# Fitting an antibody to a Fido domain

How do you hold a loop and a group of helices with one binding surface? Our target, the Fido domain of the protein adenylyltransferase Fic from Culex quinquefasciatus, poses that problem. Its loop offers a tyrosine, prolines and stretches of bare backbone, while the neighboring helices mix greasy side chains with charged ones.

Here is the target: ITLKDLLEIHRRVLGHVDPVEGGEFRRTQVYVGGHIPPGPGDLSILMSRFEGWLNAEQSFLMHPVRYAAMAHYKLVHIHPFSDGNGRTSRLLMNTLLMRAGYPPVIIQKQHRHKYYDYLQVANEGDIRPFVRFIAD

And here is our starting antibody Fv: VH: EVQLVQSGAEVKKPGESLKISCKGSGYNFLFFNVGWVRQMPGKGLEWMGIIYPLIDFERYSPSFQGQVTISADKSITTAYLQWSSLKASDTAMYYCARFTVSGGKVTIHWGQGTLVTVSS VL: DIVMTQTPLSSPVTLGQPASISCRSSQSLVDSKGRLFFYWLQQRPGQPPRLLIYEASNRASGVPDRFSGSGAGTDFTLKISRVEAEDVGVYYCMQNLNSTWTFGGGTKVEIK

Co-folded model of the target and the binder:
């Protein structure tokens, strides 16, 4: 997965709703889930480093579900876009799961509350409930 | 409970190296930033820089770029502030801080401070 | 860097009387969603700083209602409606837009 692939995923997520912002890094500071992410001036280098991590051989030594969950979590933490970060991160995670031979995770409406709860716990530092939720 | 516990006071001479620490507990250290703030005797607060452990990223105030190193050891949930060669003007109180937003409310957790005295 | 200019430098106050502290930023501290990256800190003698007000007007947890913050654009004010002995200390304004922090020079509040 390359940075270009990530930008294209985001463009598709926002393309019909906000075609100007689709595929573009945010230009303003934001608050997100438990922290202030890095400022917009740092996003280019951080996303380049994230691309490197995604494709590093050391990263592929992880269990594929943990790798996909960690990719999701790192992207949400950087929060590179003005909107669509959650959807883009989920699509990235599912792409990585399918590449490893796992079915994609589809969060049904009645389970969305649990998904966001486990994601919040992961943002606070305990990724294990989120990984278990995704494996089910 | 979230706590930031800093290493003890230091008395050093100019030219010596020093590494002071800020150990976080009560939260997952990997997922939150740690900032460093200097307060010279009788003076105000100055931001030195910040580290994001999850993504191995540190950003420095321009005034401190190249003068200090901010780092972290994720395995022991500890952030560091480090000088290779201390100056007398480095005499100050140093605080670590963790800025968080939870449920729309902002919280800042501060370490107790580390007094560094640099004198001939 | 964003410059934070704080006045007055010192505010001696009779117990029970109000105090008012001003801070001006060199640029707007508002993001595209209207969130304001402006804060007031209190530093009591011998203690680390403490968050009083976030986003210019919201009291942090445990902060008495005699503290209030206001402001728009680049001009911000902290008011203490009735100064108590425990309010002695130095007050700082702070911004953290773009994860770069800057502080005002501080205002010492003391009982006269």
């Amino acid at each position: 997965i390359t940075l270009k692939d990530l930008l294209e995923i985001h463009r598709r997520v926002l393309g019909h709703v906000d075609p100007v912002e689709g595929g573009e890094f945010r230009r303003t500071q934001v608050y997100v889930g438990g922290h202030i992410p890095p400022g917009p001036g740092d996003l280019s280098i951080l996303m380049s480093r994230f691309e490197g991590w995604l494709n590093a051989e050391q990263s592929f030594l992880m269990h594929p579900v943990r790798y996909a969950a960690m990719a999701h979590y790192k992207l949400v933490h950087i929060h590179p876009f003005s909107d669509g970060n959650g959807r883009t991160s989920r699509l990235l995670m599912n792409t990585l799961l399918m590449r490893a031979g796992y079915p994609p995770v589809i969060i049904q409406k009645q389970h969305r509350h649990k998904y966001y709860d486990y994601l919040q716990v992961a943002n606070e530092g305990d990724i294990r409930p989120f990984v278990r939720f995704i494996a089910d | 409970e979230v706590q930031l516990v800093q290493s003890g006071a230091e008395v050093k001479k100019p030219g010596e190296s020093l590494k002071i620490s800020c150990k976080g507990s009560g939260y997952n250290f990997l997922f939150f930033n740690v900032g460093w703030v200097r307060q010279m005797p009788g003076k105000g607060l100055e931001w030195m820089g910040i580290i994001y452990p999850l993504i191995d990223f540190e950003r420095y105030s321009p005034s401190f770029q190249g003068q200090v190193t901010i780092s972290a050891d994720k395995s022991i949930t500890t952030a560091y502030l480090q000088w290779s060669s201390l100056k007398a003007s480095d005499t100050a109180m140093y605080y670590c801080a963790r800025f968080t937003v939870s449920g729309g409310k902002v919280t800042i957790h501060w370490g107790q401070g580390t007094l560094v005295t640099v004198s001939s | 860097d964003i410059v934070m200019t704080q006045t007055p430098l010192s505010s001696p106050v009779t117990l029970g009387q109000p105090a008012s502290i001003s801070c001006r930023s060199s640029q707007s501290l508002v993001d595209s969603k209207g969130r304001l990256f402006f804060y007031w800190l209190q530093q009591r003698p011998g203690q680390p700083p403490r968050l009083l007000i976030y986003e210019a007007s919201n009291r942090a947890s445990g902060v008495p209602d005699r503290f209030s913050g206001s402001g728009a654009g680049t001009d911000f004010t902290l008011k203490i409606s009735r100064v108590e002995a425990e309010d002695v200390g130095v007050y700082y304004c702070m911004q953290n837009l773009n994860s770069t922090w800057t502080f005002g020079g501080g205002t010492k509040v003391e009982i006269k």

Every structure and every effect on binding here comes from computation, with nothing measured. Numbering runs sequentially along each chain. I label antibody residues heavy-chain or light-chain, and unlabeled residues belong to the target.

## Around the target's loop

We begin with heavy-chain T100Q, where the threonine only grazes Gly34. Compared with the starting design, this mutation is predicted to preserve affinity. Glutamine makes the same glancing contact, so its extra length apparently finds little to do. We keep the threonine.

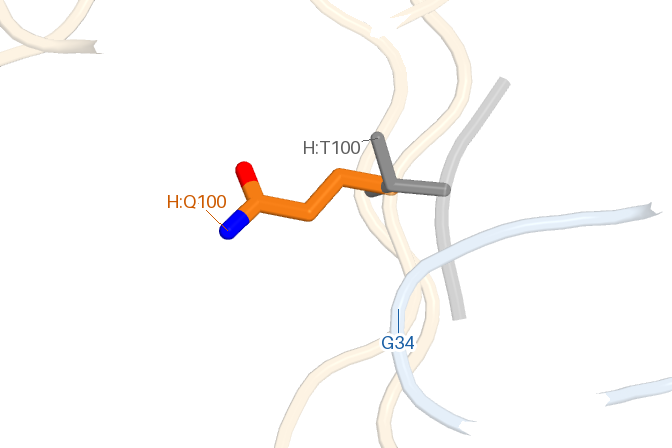
Heavy-chain T100Q beside Gly34, with the old side chain in gray, the new one in orange and the target in blue. Throughout, dashed lines are the polar contacts of just the one model drawn; the description keeps to bonds found in a majority of the models.

Next comes heavy-chain F99N + light-chain N98G. The phenylalanine rests against Tyr31 and Ile36, and the light-chain asparagine brushes Gln29, Gly39 and Pro40. The predicted effect on binding is neutral. The new asparagine just reaches Ile36, and the glycine just reaches Gln29. Fresh heavy-chain contacts with Gln120 and Asn123 may offset the lost packing. Neither mutation is kept.

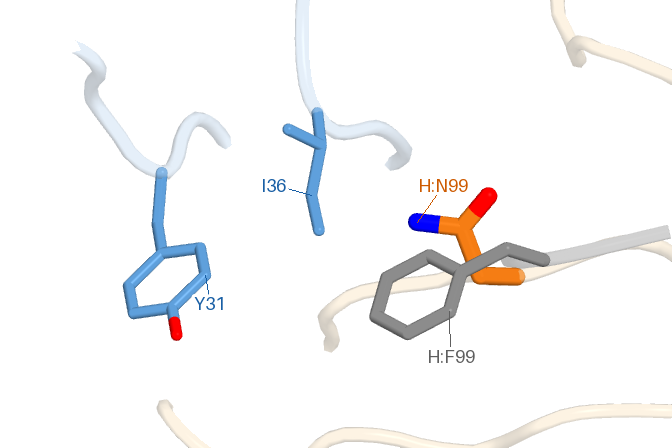
Heavy-chain F99N with the target's Tyr31 and Ile36.

Now consider heavy-chain L30I + N33S + V101I. The leucine has no steady partner, the asparagine skims Ile36, and the valine lies against Tyr31 while making a backbone-to-backbone hydrogen bond with Gly34. The computed call is a gain, and this candidate becomes the running best. Heavy-chain Ile101 keeps both of the valine's interactions, heavy-chain Ile30 lightly meets His77 and Asn123, and the serine has no lasting contact. These modest changes don't explain the gain, and no single mutation can take the credit.

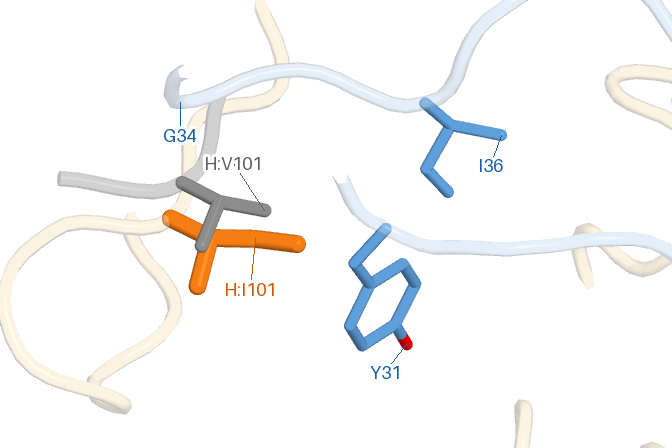
Heavy-chain V101I with the target's Tyr31, Gly34 and Ile36.

Heavy-chain T100S trims a methyl group from the threonine that grazes Gly34. It is expected to leave binding as is. Serine grazes the same glycine, suggesting that the methyl contributes little. The running best stands.

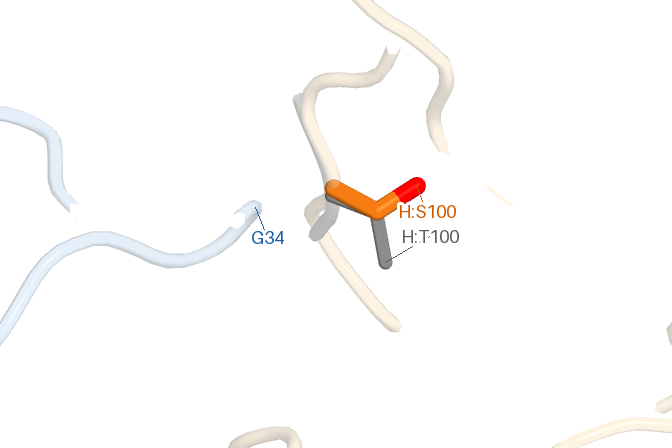
Heavy-chain T100S next to the target's Gly34.

Light-chain N96D changes an asparagine in faint contact with Tyr31 and Ile36. Against the running best, it is predicted to make a far poorer binder, and we drop it. Aspartate keeps those faint contacts and brushes Gln29, while light-chain Phe37 loses its packing with Ile36 and heavy-chain Tyr52 with Pro37. Since the side chain's shape hardly changes, the likely cost is charge: a carboxylate is expensive to pull out of water without a positive partner.

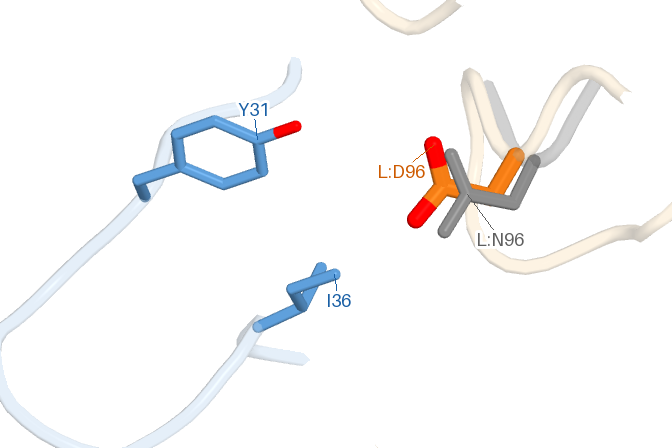
Light-chain N96D with the target's Tyr31 and Ile36.

## The helical face and the loop beside it

Our next candidate is heavy-chain I55Q + heavy-chain F99V + light-chain K33H. The isoleucine nestles among Leu46, Lys74, His77 and Ile78, the phenylalanine leans on Ile36, and the lysine just reaches Ser82. The combination is predicted to reduce affinity, so we set it aside. Glutamine hydrogen-bonds to His77 and the Lys74 backbone, valine still meets Ile36, and histidine skims Val30. Perhaps the new bonds fail to repay the cost of placing an amide beside Leu46 and Ile78, though the other mutations could share the blame.

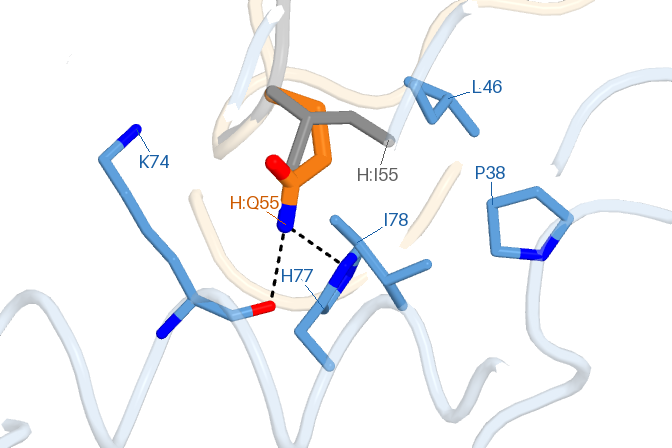
Heavy-chain I55Q among the target's Pro38, Leu46, Lys74, His77 and Ile78.

Heavy-chain T100Q returns, now on the current running best, where the threonine still grazes Gly34. Its predicted effect is slightly unfavorable, and it is not kept. Glutamine gains no partner of its own. Elsewhere, heavy-chain Phe32 comes off Gly34 and heavy-chain Asn28 picks up Gly125, which leaves the small decline without a clear explanation.

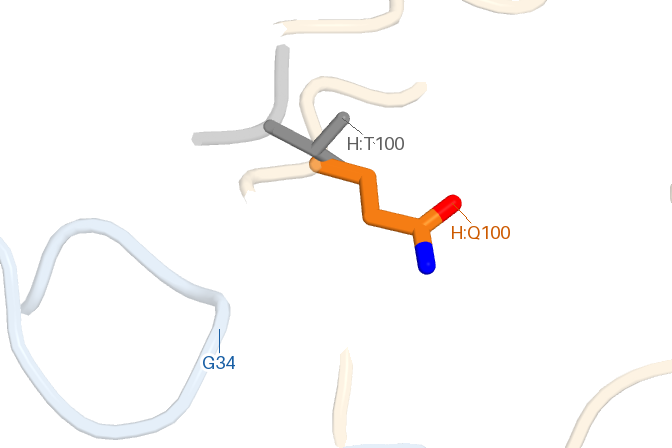
Heavy-chain T100Q next to the target's Gly34.

Now take heavy-chain T100S + light-chain D31G. The threonine sits at the edge of Gly34, and the aspartate lightly touches Gln29 and Val30. The modelled call is a gain, and both mutations enter the running best. Serine still grazes Gly34 and glycine brushes Gln29, while heavy-chain Phe99 regains Tyr31 and heavy-chain Ile101 settles against Gly34 and His35. Because the serine alone was neutral on this same background, the glycine probably matters, by itself or in combination. Removing a charge or freeing the backbone may let the target's loop seat more closely.

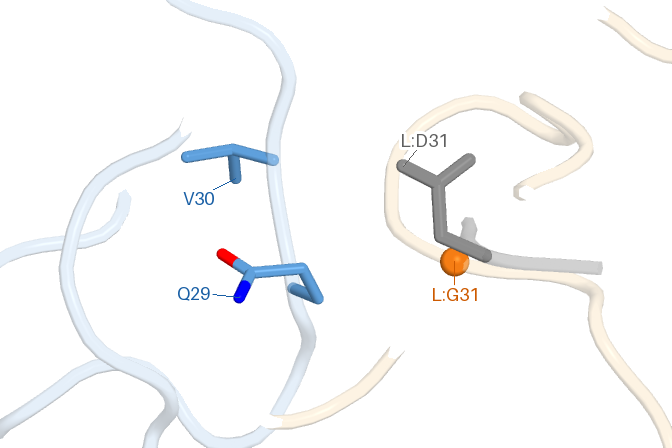
Light-chain D31G with the target's Gln29 and Val30.

Heavy-chain F32L + L54F removes a ring at one position and adds one at another. The original phenylalanine covers Gly34, and the original leucine lies along Tyr73, Lys74 and His77, with its backbone bonded to Lys74. The pair is expected to weaken binding and is discarded. The new leucine meets His35 and His77. The new ring reaches Met70 and Asn123 but gives up His77, and heavy-chain Phe31 loses Tyr73. Redistributing the bulk may disturb the fit, although we can't separate the two mutations.

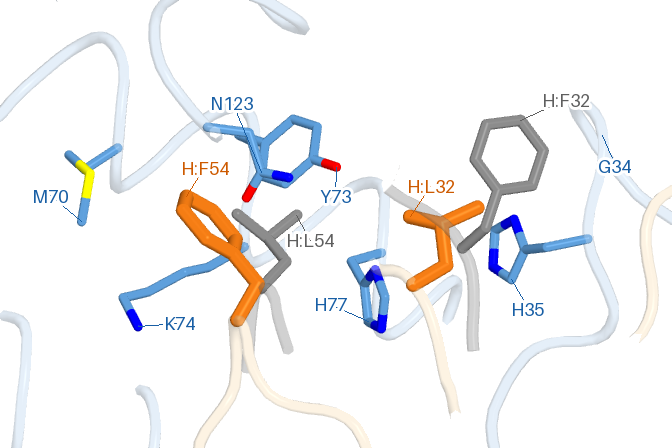
Heavy-chain F32L + L54F with the target's Gly34, His35, Met70, Tyr73, Lys74, His77 and Asn123.

In heavy-chain F57V + light-chain E55Y, we replace a phenylalanine lying over Asp42 and Leu46 and a glutamate lying against Tyr31. The prediction is a much poorer binder, so the running best stays. No reliable bound arrangement emerges, which means we have no new contacts to inspect. Valine may be too short to cover Leu46, tyrosine may crowd Tyr31, or both.

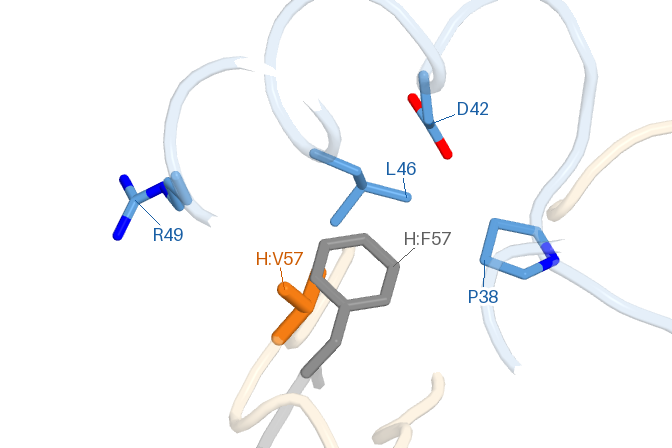
Heavy-chain F57V with the target's Pro38, Asp42, Leu46 and Arg49.

Heavy-chain D56E lengthens an aspartate whose backbone hydrogen-bonds to Arg49. It is predicted to preserve affinity. Glutamate makes the same bond, and since that bond uses the main chain, side-chain length plausibly matters little. We keep the aspartate.

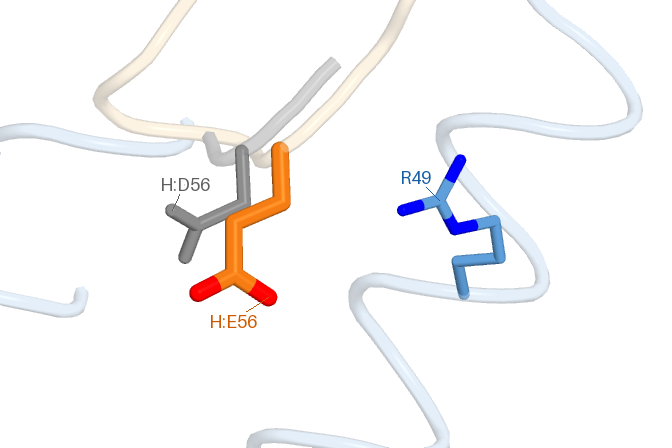
Heavy-chain D56E beside the target's Arg49.

## Along the loop, from Gln29 to the prolines

Light-chain S32A removes the hydroxyl from a serine that sits against Val30 and pairs backbone to backbone with Gln29. The computed effect is slightly favorable, and alanine joins the running best. The contacts are unchanged, so they offer no explanation, though a plain methyl may be a more comfortable neighbor for the nonpolar Val30.

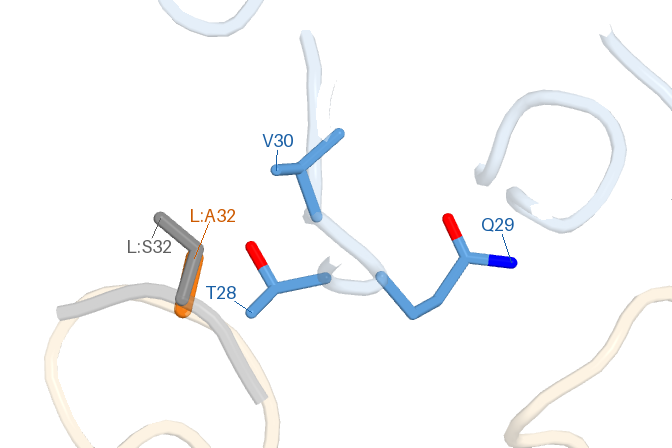
Light-chain S32A with the target's Thr28, Gln29 and Val30.

Next is heavy-chain F99W + light-chain S99N. The phenylalanine contacts Tyr31 and Ile36, while the serine touches Pro38 and bonds to the Gly39 backbone. The predicted call is no change, and neither is carried forward. Tryptophan adds His35, and asparagine moves the hydrogen bond to the Pro37 backbone. Meanwhile, Tyr31 exchanges a bond with light-chain Tyr39 for one with light-chain Arg35. It looks like an even trade.

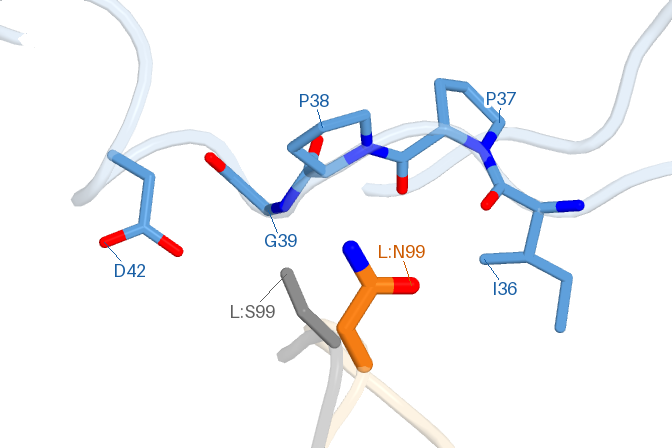
Light-chain S99N with the target's Ile36, Pro37, Pro38, Gly39 and Asp42.

Then we have heavy-chain I101H + light-chain N96L. The isoleucine spans Tyr31, Gly34 and His35 and holds the backbone bond to Gly34, while the asparagine skims Ile36. This candidate is expected to leave binding about where it is, and we pass over it. Histidine keeps Tyr31 and the Gly34 bond, trading its other packing for a hydrogen bond to the Val32 backbone. Leucine brushes Gln29 and Ile36. Its apparent acceptance, at least in this pairing, fits the idea that aspartate's trouble here was charge.

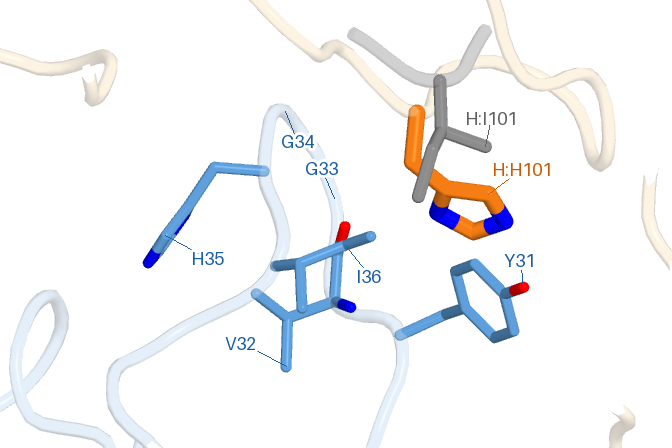
Heavy-chain I101H along the target's loop from Tyr31 to Ile36.

Heavy-chain Y52S replaces a tyrosine that lies against Pro37 and Pro38. Against the running best, it is predicted to leave the antibody a far poorer binder, so the tyrosine stays. Serine finds a hydrogen bond to His77 but no longer covers either proline. Aromatic faces pair well with proline rings, and a small polar group probably cannot replace that surface.

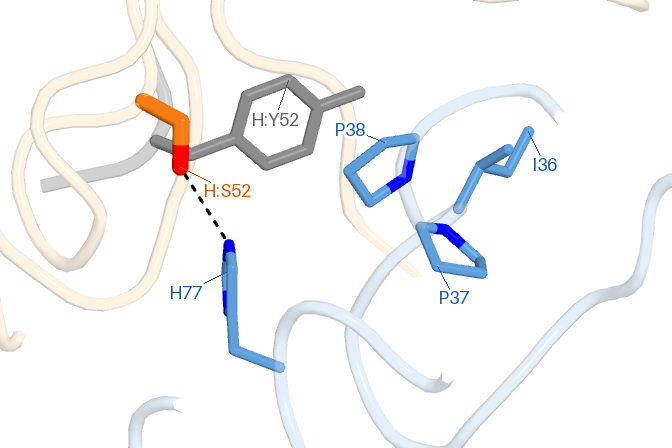
Heavy-chain Y52S with the target's Ile36, Pro37, Pro38 and His77.

## The whole interface

The best design overall carries heavy-chain L30I + N33S + T100S + V101I and light-chain D31G + S32A. It is predicted to bind far better than the starting antibody, with moderate confidence in the modelled interface.

Here is its sequence: VH: EVQLVQSGAEVKKPGESLKISCKGSGYNFIFFSVGWVRQMPGKGLEWMGIIYPLIDFERYSPSFQGQVTISADKSITTAYLQWSSLKASDTAMYYCARFSISGGKVTIHWGQGTLVTVSS VL: DIVMTQTPLSSPVTLGQPASISCRSSQSLVGAKGRLFFYWLQQRPGQPPRLLIYEASNRASGVPDRFSGSGAGTDFTLKISRVEAEDVGVYYCMQNLNSTWTFGGGTKVEIK

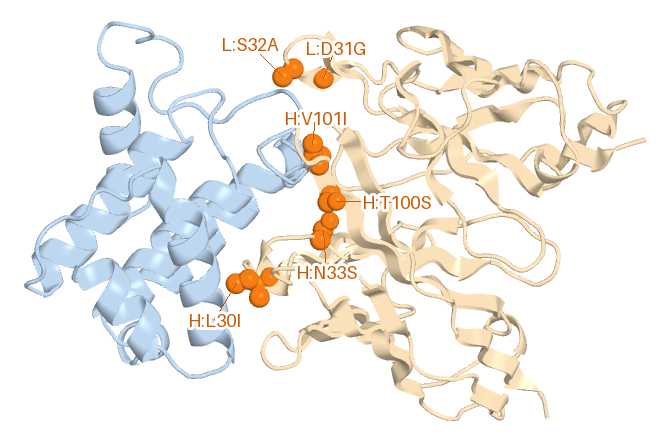
The final complex, with the target in pale blue, the antibody in pale orange and the side chains that differ from the start as orange spheres.

So what does this target want? The predictions most clearly favor an aromatic ring at heavy-chain 52, over Pro37 and Pro38. On the helices, they favor keeping leucine, isoleucine and phenylalanine at heavy-chain 54, 55 and 57, though that evidence comes from combined mutations. Heavy-chain Arg59 adds a salt bridge to Asp42, and light-chain Phe37 and light-chain Tyr39 flank Tyr31, but none of these is varied.

Along the loop, the favored design uses backbone hydrogen bonds with nonpolar side chains alongside: heavy-chain Ile101 at Gly34, and light-chain Ala32 at Gln29 with a glycine just before it. Heavy-chain 99 appears fairly tolerant, and a small residue suffices at heavy-chain 100. The predictions argue against a negative charge at light-chain 96, and against giving up hydrophobic packing on the prolines, and probably on the helices, for the sake of a new hydrogen bond.